The binder covered a surface formed by two segments of its target, a pyridoxamine 5'-phosphate oxidase N-terminal domain-containing protein from Desulfovibrionales. One was a short loop between strand residues, largely hydrophobic but carrying an aspartate. The other was a more polar helix and the loop leading into it. All structures and binding outcomes described here were computed, and none was measured.

Target sequence: MPTLMTQPNFVETTIAEPEIRETLENILGEQRSGVLATSFMDIPLCSQMAFVTSHDLRTIIIVTPRKTAKYDNMSSNPNVSFLVSTARNDPSDPASAQALTVTAFATELDGERRHKAVTLFSRKHPNLSAFAAASDSAVMELKVDSYCLVNNFQQLTRIGLG

Starting binder sequence: SLEDSEFKGYSDEELAAAIEELRERIKKGRGFKKIKKQLMQIREILMANLGNPELFKLLQSVWEDYKAAVKAAKAAGLDDLD

In the starting model, the binder's second helix laid M40, R43 and M47 against the target segment running from F40 to I43. Its third helix reached both segments, with F56, L59 and Q60 around target F40, K57 beside target S75 and S76, and W63 and K67 at target D42. Between these helices, binder L50 and G51 met the beginning of the target helix. Each design was made from the best design so far and compared with it.

## Design 1: K67R

Relative to the starting binder, K67R was predicted to bind about the same. The lysine, on the binder's third helix, had packed against target D42 and formed a salt bridge with it, and arginine did both. Binder E64 no longer lay close to the like charge of D42, but this brought no evident benefit. Either long, positive side chain appeared to suit the aspartate, and the lysine was kept.

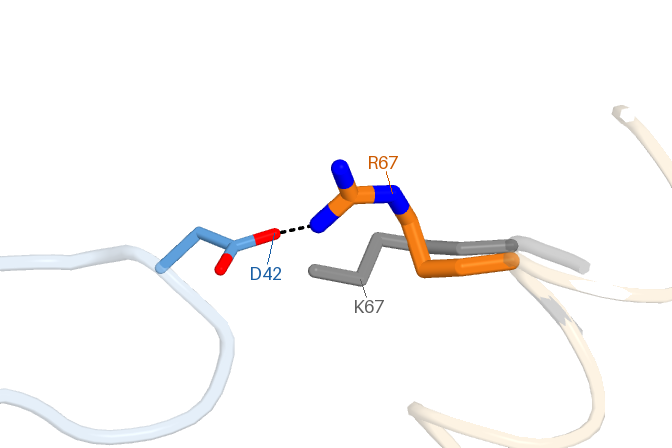
Binder edit K67R beside target D42, with the old side chain in gray, the new one in orange and target residues in blue. Each close-up shows one of several predicted models, with close polar atoms joined by dashes; the description keeps to bonds found in a majority of the models.

## Design 2: L50E

When L50E was assessed, its modelled binding was about as strong as that of the starting binder. Leucine in the binder's connecting loop had rested on target T68 and A69, whereas glutamate lay against target K67, without a salt bridge. The backbone hydrogen bond from binder G51 to target D72 disappeared, as did the contacts of binder K57 with target S75 and binder Q60 with target S76.

Meanwhile, binder M40 reached target I43, and binder R43 gained a hydrogen bond to the backbone of target F40. These gains and losses may have offset each other. The edit was not carried forward.

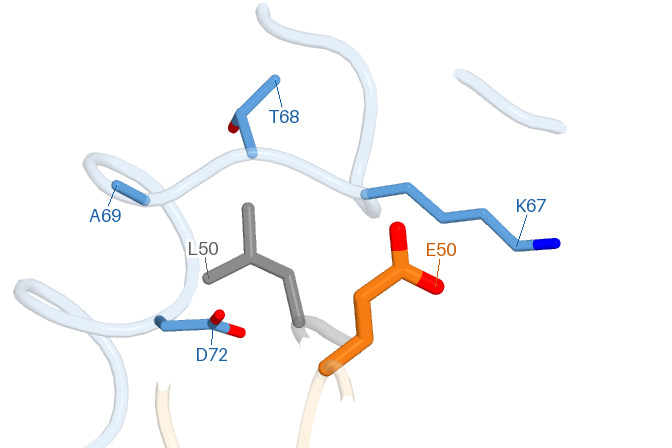
Binder edit L50E with target K67, T68, A69 and D72.

## Design 3: Q60M

With Q60M, predicted binding came out weaker than for the starting binder. Glutamine on the third helix had touched target F40 and S76 while hydrogen bonding to the backbone of target M41. Methionine preserved both packing contacts but lost the bond, and binder M47 also lost contact with target F40. Although the neighbouring target side chains were hydrophobic, the backbone offered a polar partner that a thioether probably served less well than an amide. Q60 was retained.

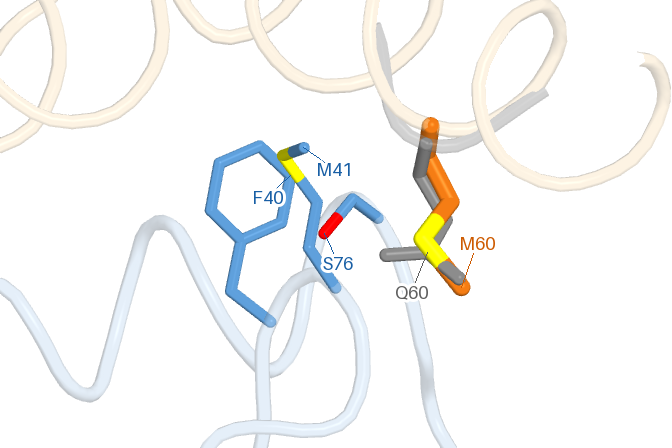
Binder edit Q60M with target F40, M41 and S76.

## Design 4: P53L

P53L was expected to strengthen binding. Proline, near the start of the binder's third helix, had only grazed target D72 and S75. Leucine extended far enough to pack against both and against target Y71. In addition, binder L50 came into contact with target D72, and binder R43 formed a hydrogen bond to the backbone of target F40.

That bond had also appeared with L50E without a net gain, so the likelier explanation was that leucine covered a part of the target helix that proline had left mostly open. This variant became the best design so far.

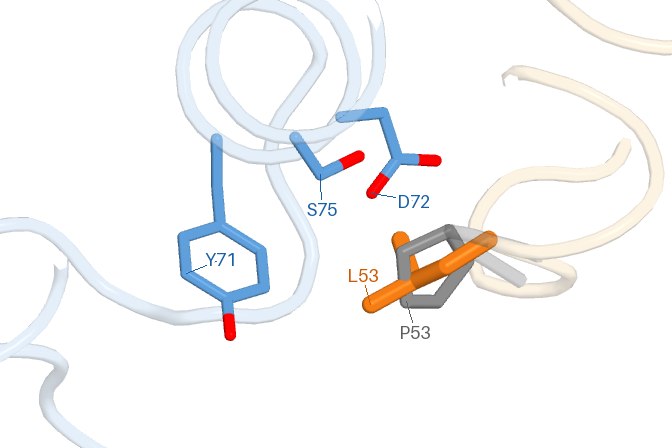
Binder edit P53L with target Y71, D72 and S75.

## Design 5: M47I

The effect of M47I, made on the P53L binder, was to reduce predicted binding. Both methionine and isoleucine packed against target F40 from the second helix, and the only contact lost was between binder L50 and target D72. The contacts therefore explained little. A flexible, unbranched methionine may have fitted beside the aromatic ring more easily than a side chain branching close to the backbone. M47 stayed in place.

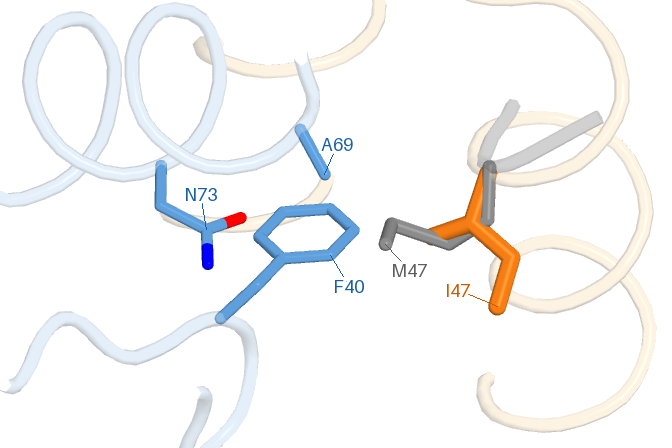
Binder edit M47I with target F40, A69 and N73.

## Design 6: L53F

L53F was a large loss for predicted binding. Phenylalanine kept the contacts that leucine had made with target Y71 and D72 but no longer reached target S75. One missing contact seemed too little to account for so large a change. Possibly the rigid, flat ring followed the surface of the target helix less closely than leucine did. The P53L binder remained the best design so far.

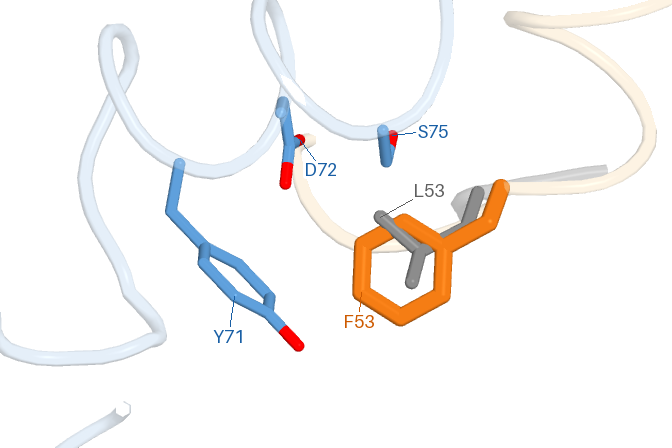
Binder edit L53F with target Y71, D72 and S75.

## Design 7: W63Y

Relative to the best design so far, W63Y was predicted to bind worse. Tryptophan on the third helix had packed against target M41 and D42 and hydrogen bonded to D42. Tyrosine reproduced all of these interactions, although binder K67, one helical turn away, no longer packed against D42. The larger indole may have covered the target loop more fully, or held the aspartate in a better position for the lysine. The tryptophan was kept.

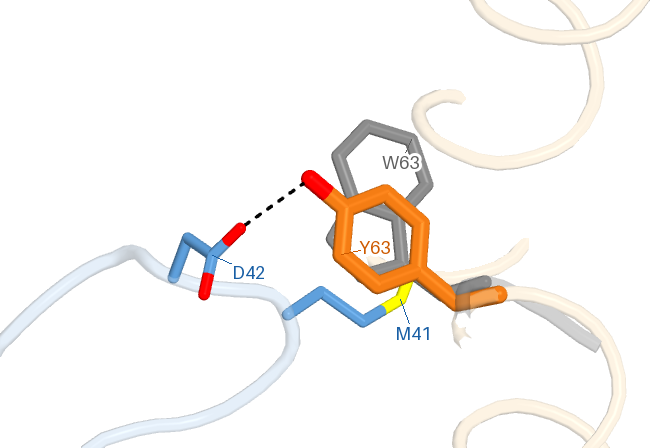
Binder edit W63Y with target M41 and D42.

## Design 8: F56H

The F56H variant bound more strongly in the model than the best design so far. Phenylalanine on the third helix had lain against target F40 and D72. Histidine preserved these contacts, added packing against target S76, and formed hydrogen bonds to the backbone of D72 and to target N73 and S76. Binder L50 lost its contact with D72, which was evidently not essential.

This position lay where the target's hydrophobic segment met its polar helix. An imidazole plausibly suited that boundary because it offered a flat ring to F40 and nitrogen atoms to the polar groups opposite. The edit was carried forward, making P53L+F56H the best design so far.

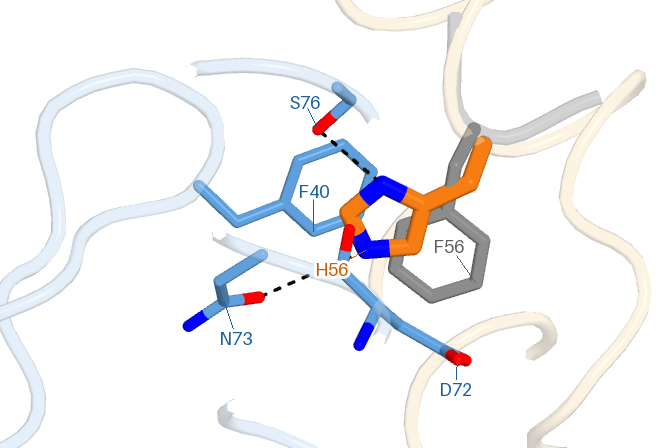
Binder edit F56H with target F40, D72, N73 and S76.

## Design 9: K67Y

With K67Y, predicted binding came out far weaker than for P53L+F56H. The model could not place this variant on the target with confidence, so the tyrosine's contacts were unknown. The edit removed the positive charge that had paired with target D42. Since arginine had been tolerated earlier, loss of the salt bridge was a reasonable explanation, although the bulk of the ring could also have contributed. The edit was discarded.

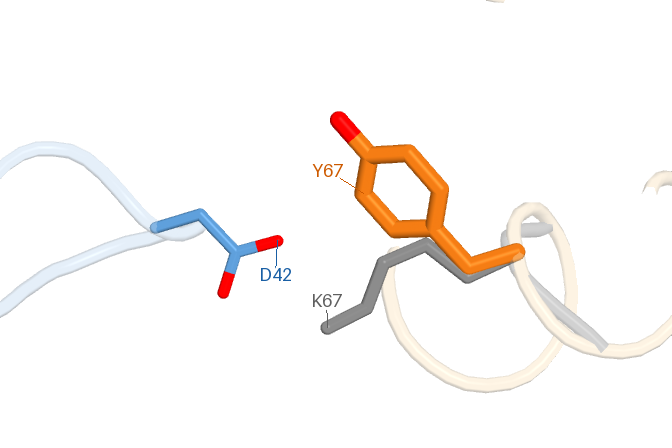
Binder edit K67Y near target D42, with the variant laid onto the earlier design's pose.

## Design 10: Q60L

Q60L was expected to weaken binding. Leucine still touched target S76, but lost both glutamine's packing against target F40 and its hydrogen bond to the backbone of target M41. Along the same helix, binder L53 left target Y71, binder H56 lost its bond to target N73, and binder K57 left target S75. Methionine and leucine had now both fared worse here, and their shared loss of the backbone bond suggested a need for the polar amide. Q60 was again retained.

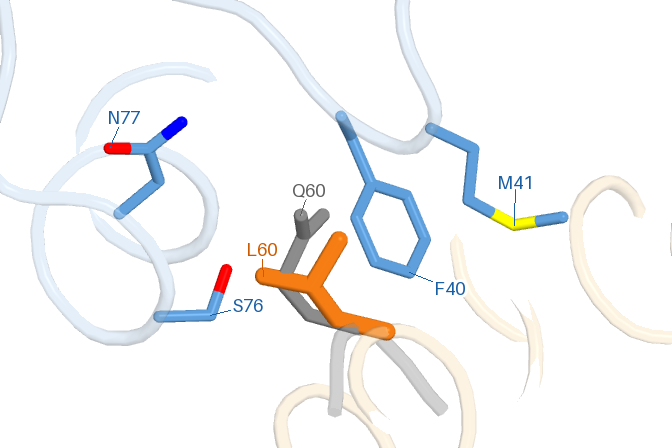
Binder edit Q60L with target F40, M41, S76 and N77.

## Design 11: L53F

L53F, this time in the presence of H56, reduced predicted binding. As before, phenylalanine contacted target Y71 and D72 but not S75. Binder L50 regained contact with D72, while H56 lost its hydrogen bond to target N73. The penalty was less severe than in the earlier comparison, but its recurrence suggested that leucine's shape fitted this spot better with either residue at binder position 56. L53 was kept.

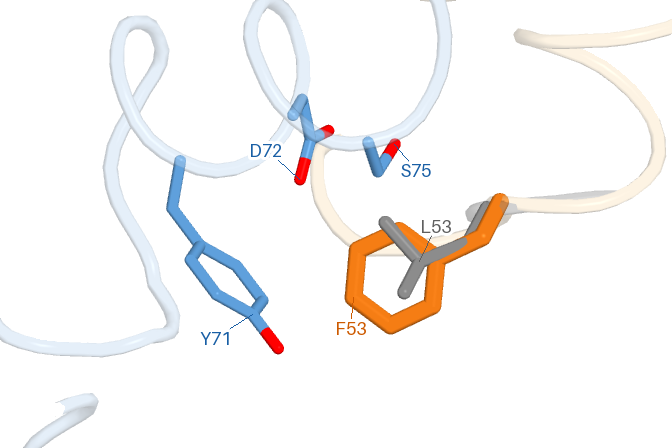
Binder edit L53F, in the H56 background, with target Y71, D72 and S75.

## Design 12: R43F

R43F was a large loss for modelled binding. Arginine on the binder's second helix had stretched across target F40, M41 and I43 and hydrogen bonded to the backbone of F40. Phenylalanine touched the same residues but could not form that bond, and binder M40 lost its contacts with target M41 and I43. Hydrophobic contact alone therefore seemed insufficient at this position, and the arginine remained.

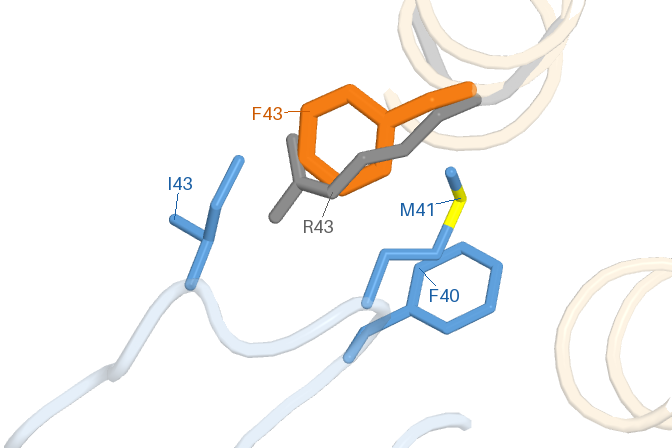
Binder edit R43F with target F40, M41 and I43.

## Design 13: K67E

Relative to the best design so far, K67E was predicted to bind far worse. No reliable arrangement of the complex emerged. Glutamate would have replaced the salt bridge to target D42 with a like charge, in a region where binder E64 was already present. Together with the arginine and tyrosine variants, this pointed to a need for positive charge at binder position 67. The edit was not adopted.

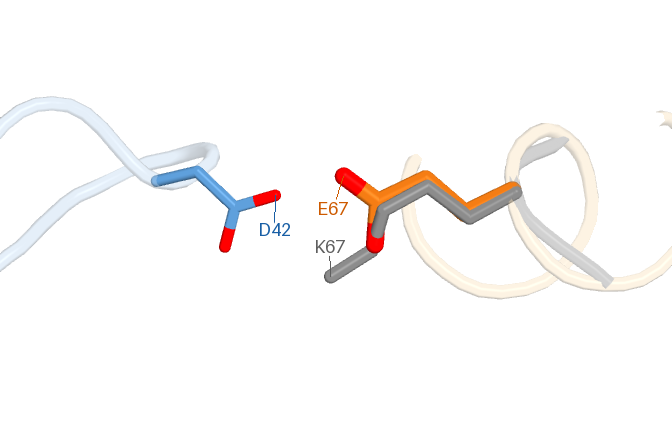
Binder edit K67E near target D42, with the variant laid onto the earlier design's pose.

## Design 14: R43I

For R43I, computed binding was far weaker than that of the best design so far. The variant's position on the target was too uncertain for its contacts to be interpreted. Isoleucine was hydrophobic like target F40, M41 and I43, but it lacked both arginine's reach and a side-chain donor for the backbone of F40. Either deficit could have mattered, and R43 was kept.

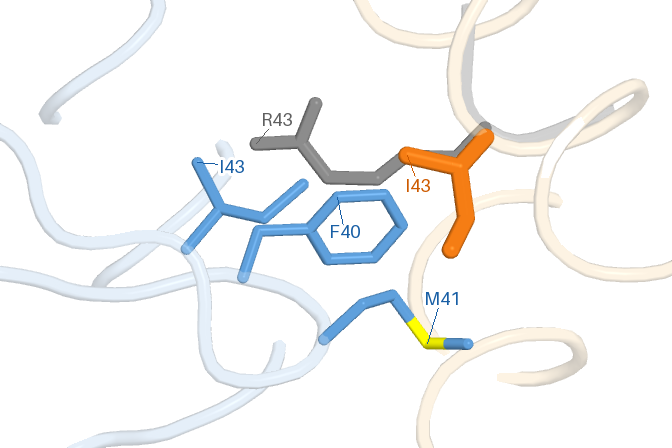
Binder edit R43I with target F40, M41 and I43.

## Design 15: R43Q

With R43Q, predicted binding came out far weaker, again without a trustworthy placement on the target. Glutamine could donate hydrogen bonds, but it was shorter than arginine and uncharged, so polarity alone did not appear to be enough. Arginine may have been favored because its long chain covered the hydrophobic segment while its guanidinium group reached the backbone. These variants did not separate the roles of length and charge, and this edit was also set aside.

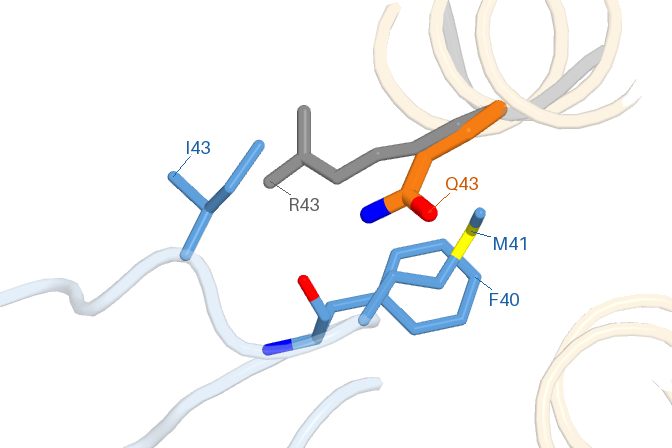
Binder edit R43Q near target F40, M41 and I43, with the variant laid onto the earlier design's pose.

## The resulting binder and its target

The best design overall was P53L+F56H. It was predicted to bind far better than the starting binder, and its interface was modelled with confidence.

Final binder sequence: SLEDSEFKGYSDEELAAAIEELRERIKKGRGFKKIKKQLMQIREILMANLGNLELHKLLQSVWEDYKAAVKAAKAAGLDDLD

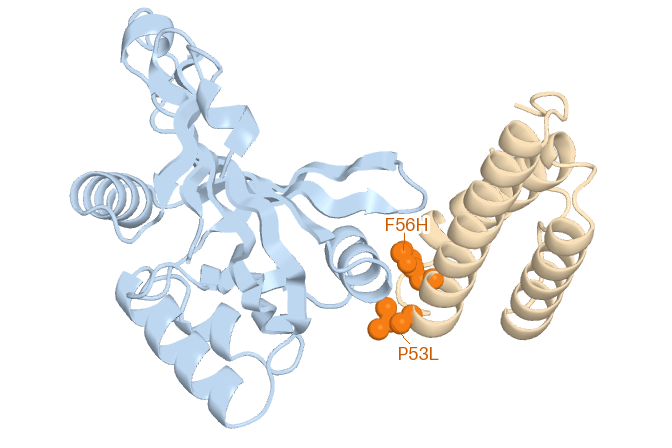
The whole final complex, with the target in pale blue, the binder in pale orange and the side chains that differ from the start as orange spheres.

The predictions favored a binder that surrounded target F40 and M41 with nonpolar packing while also satisfying the polar groups nearby. Binder M40, L46, M47 and L59 supplied much of that packing, with methionine preferred to isoleucine at position 47. Binder R43 and Q60 added hydrogen bonds to the target backbone, and every replacement tried at either position was predicted to weaken binding, severely so at 43.

At target D42, the predictions favored tryptophan over tyrosine at binder position 63 and a positive side chain at 67, where lysine and arginine were about equivalent. Along the target helix, they favored leucine at binder position 53 against Y71, D72 and S75, and histidine at 56 to bond with D72, N73 and S76. Binder position 50 was more permissive, accepting leucine or glutamate. The changes to avoid, on this computed evidence, were phenylalanine at 53, hydrophobic substitutes for Q60, replacement of R43, and loss of the positive charge facing target D42.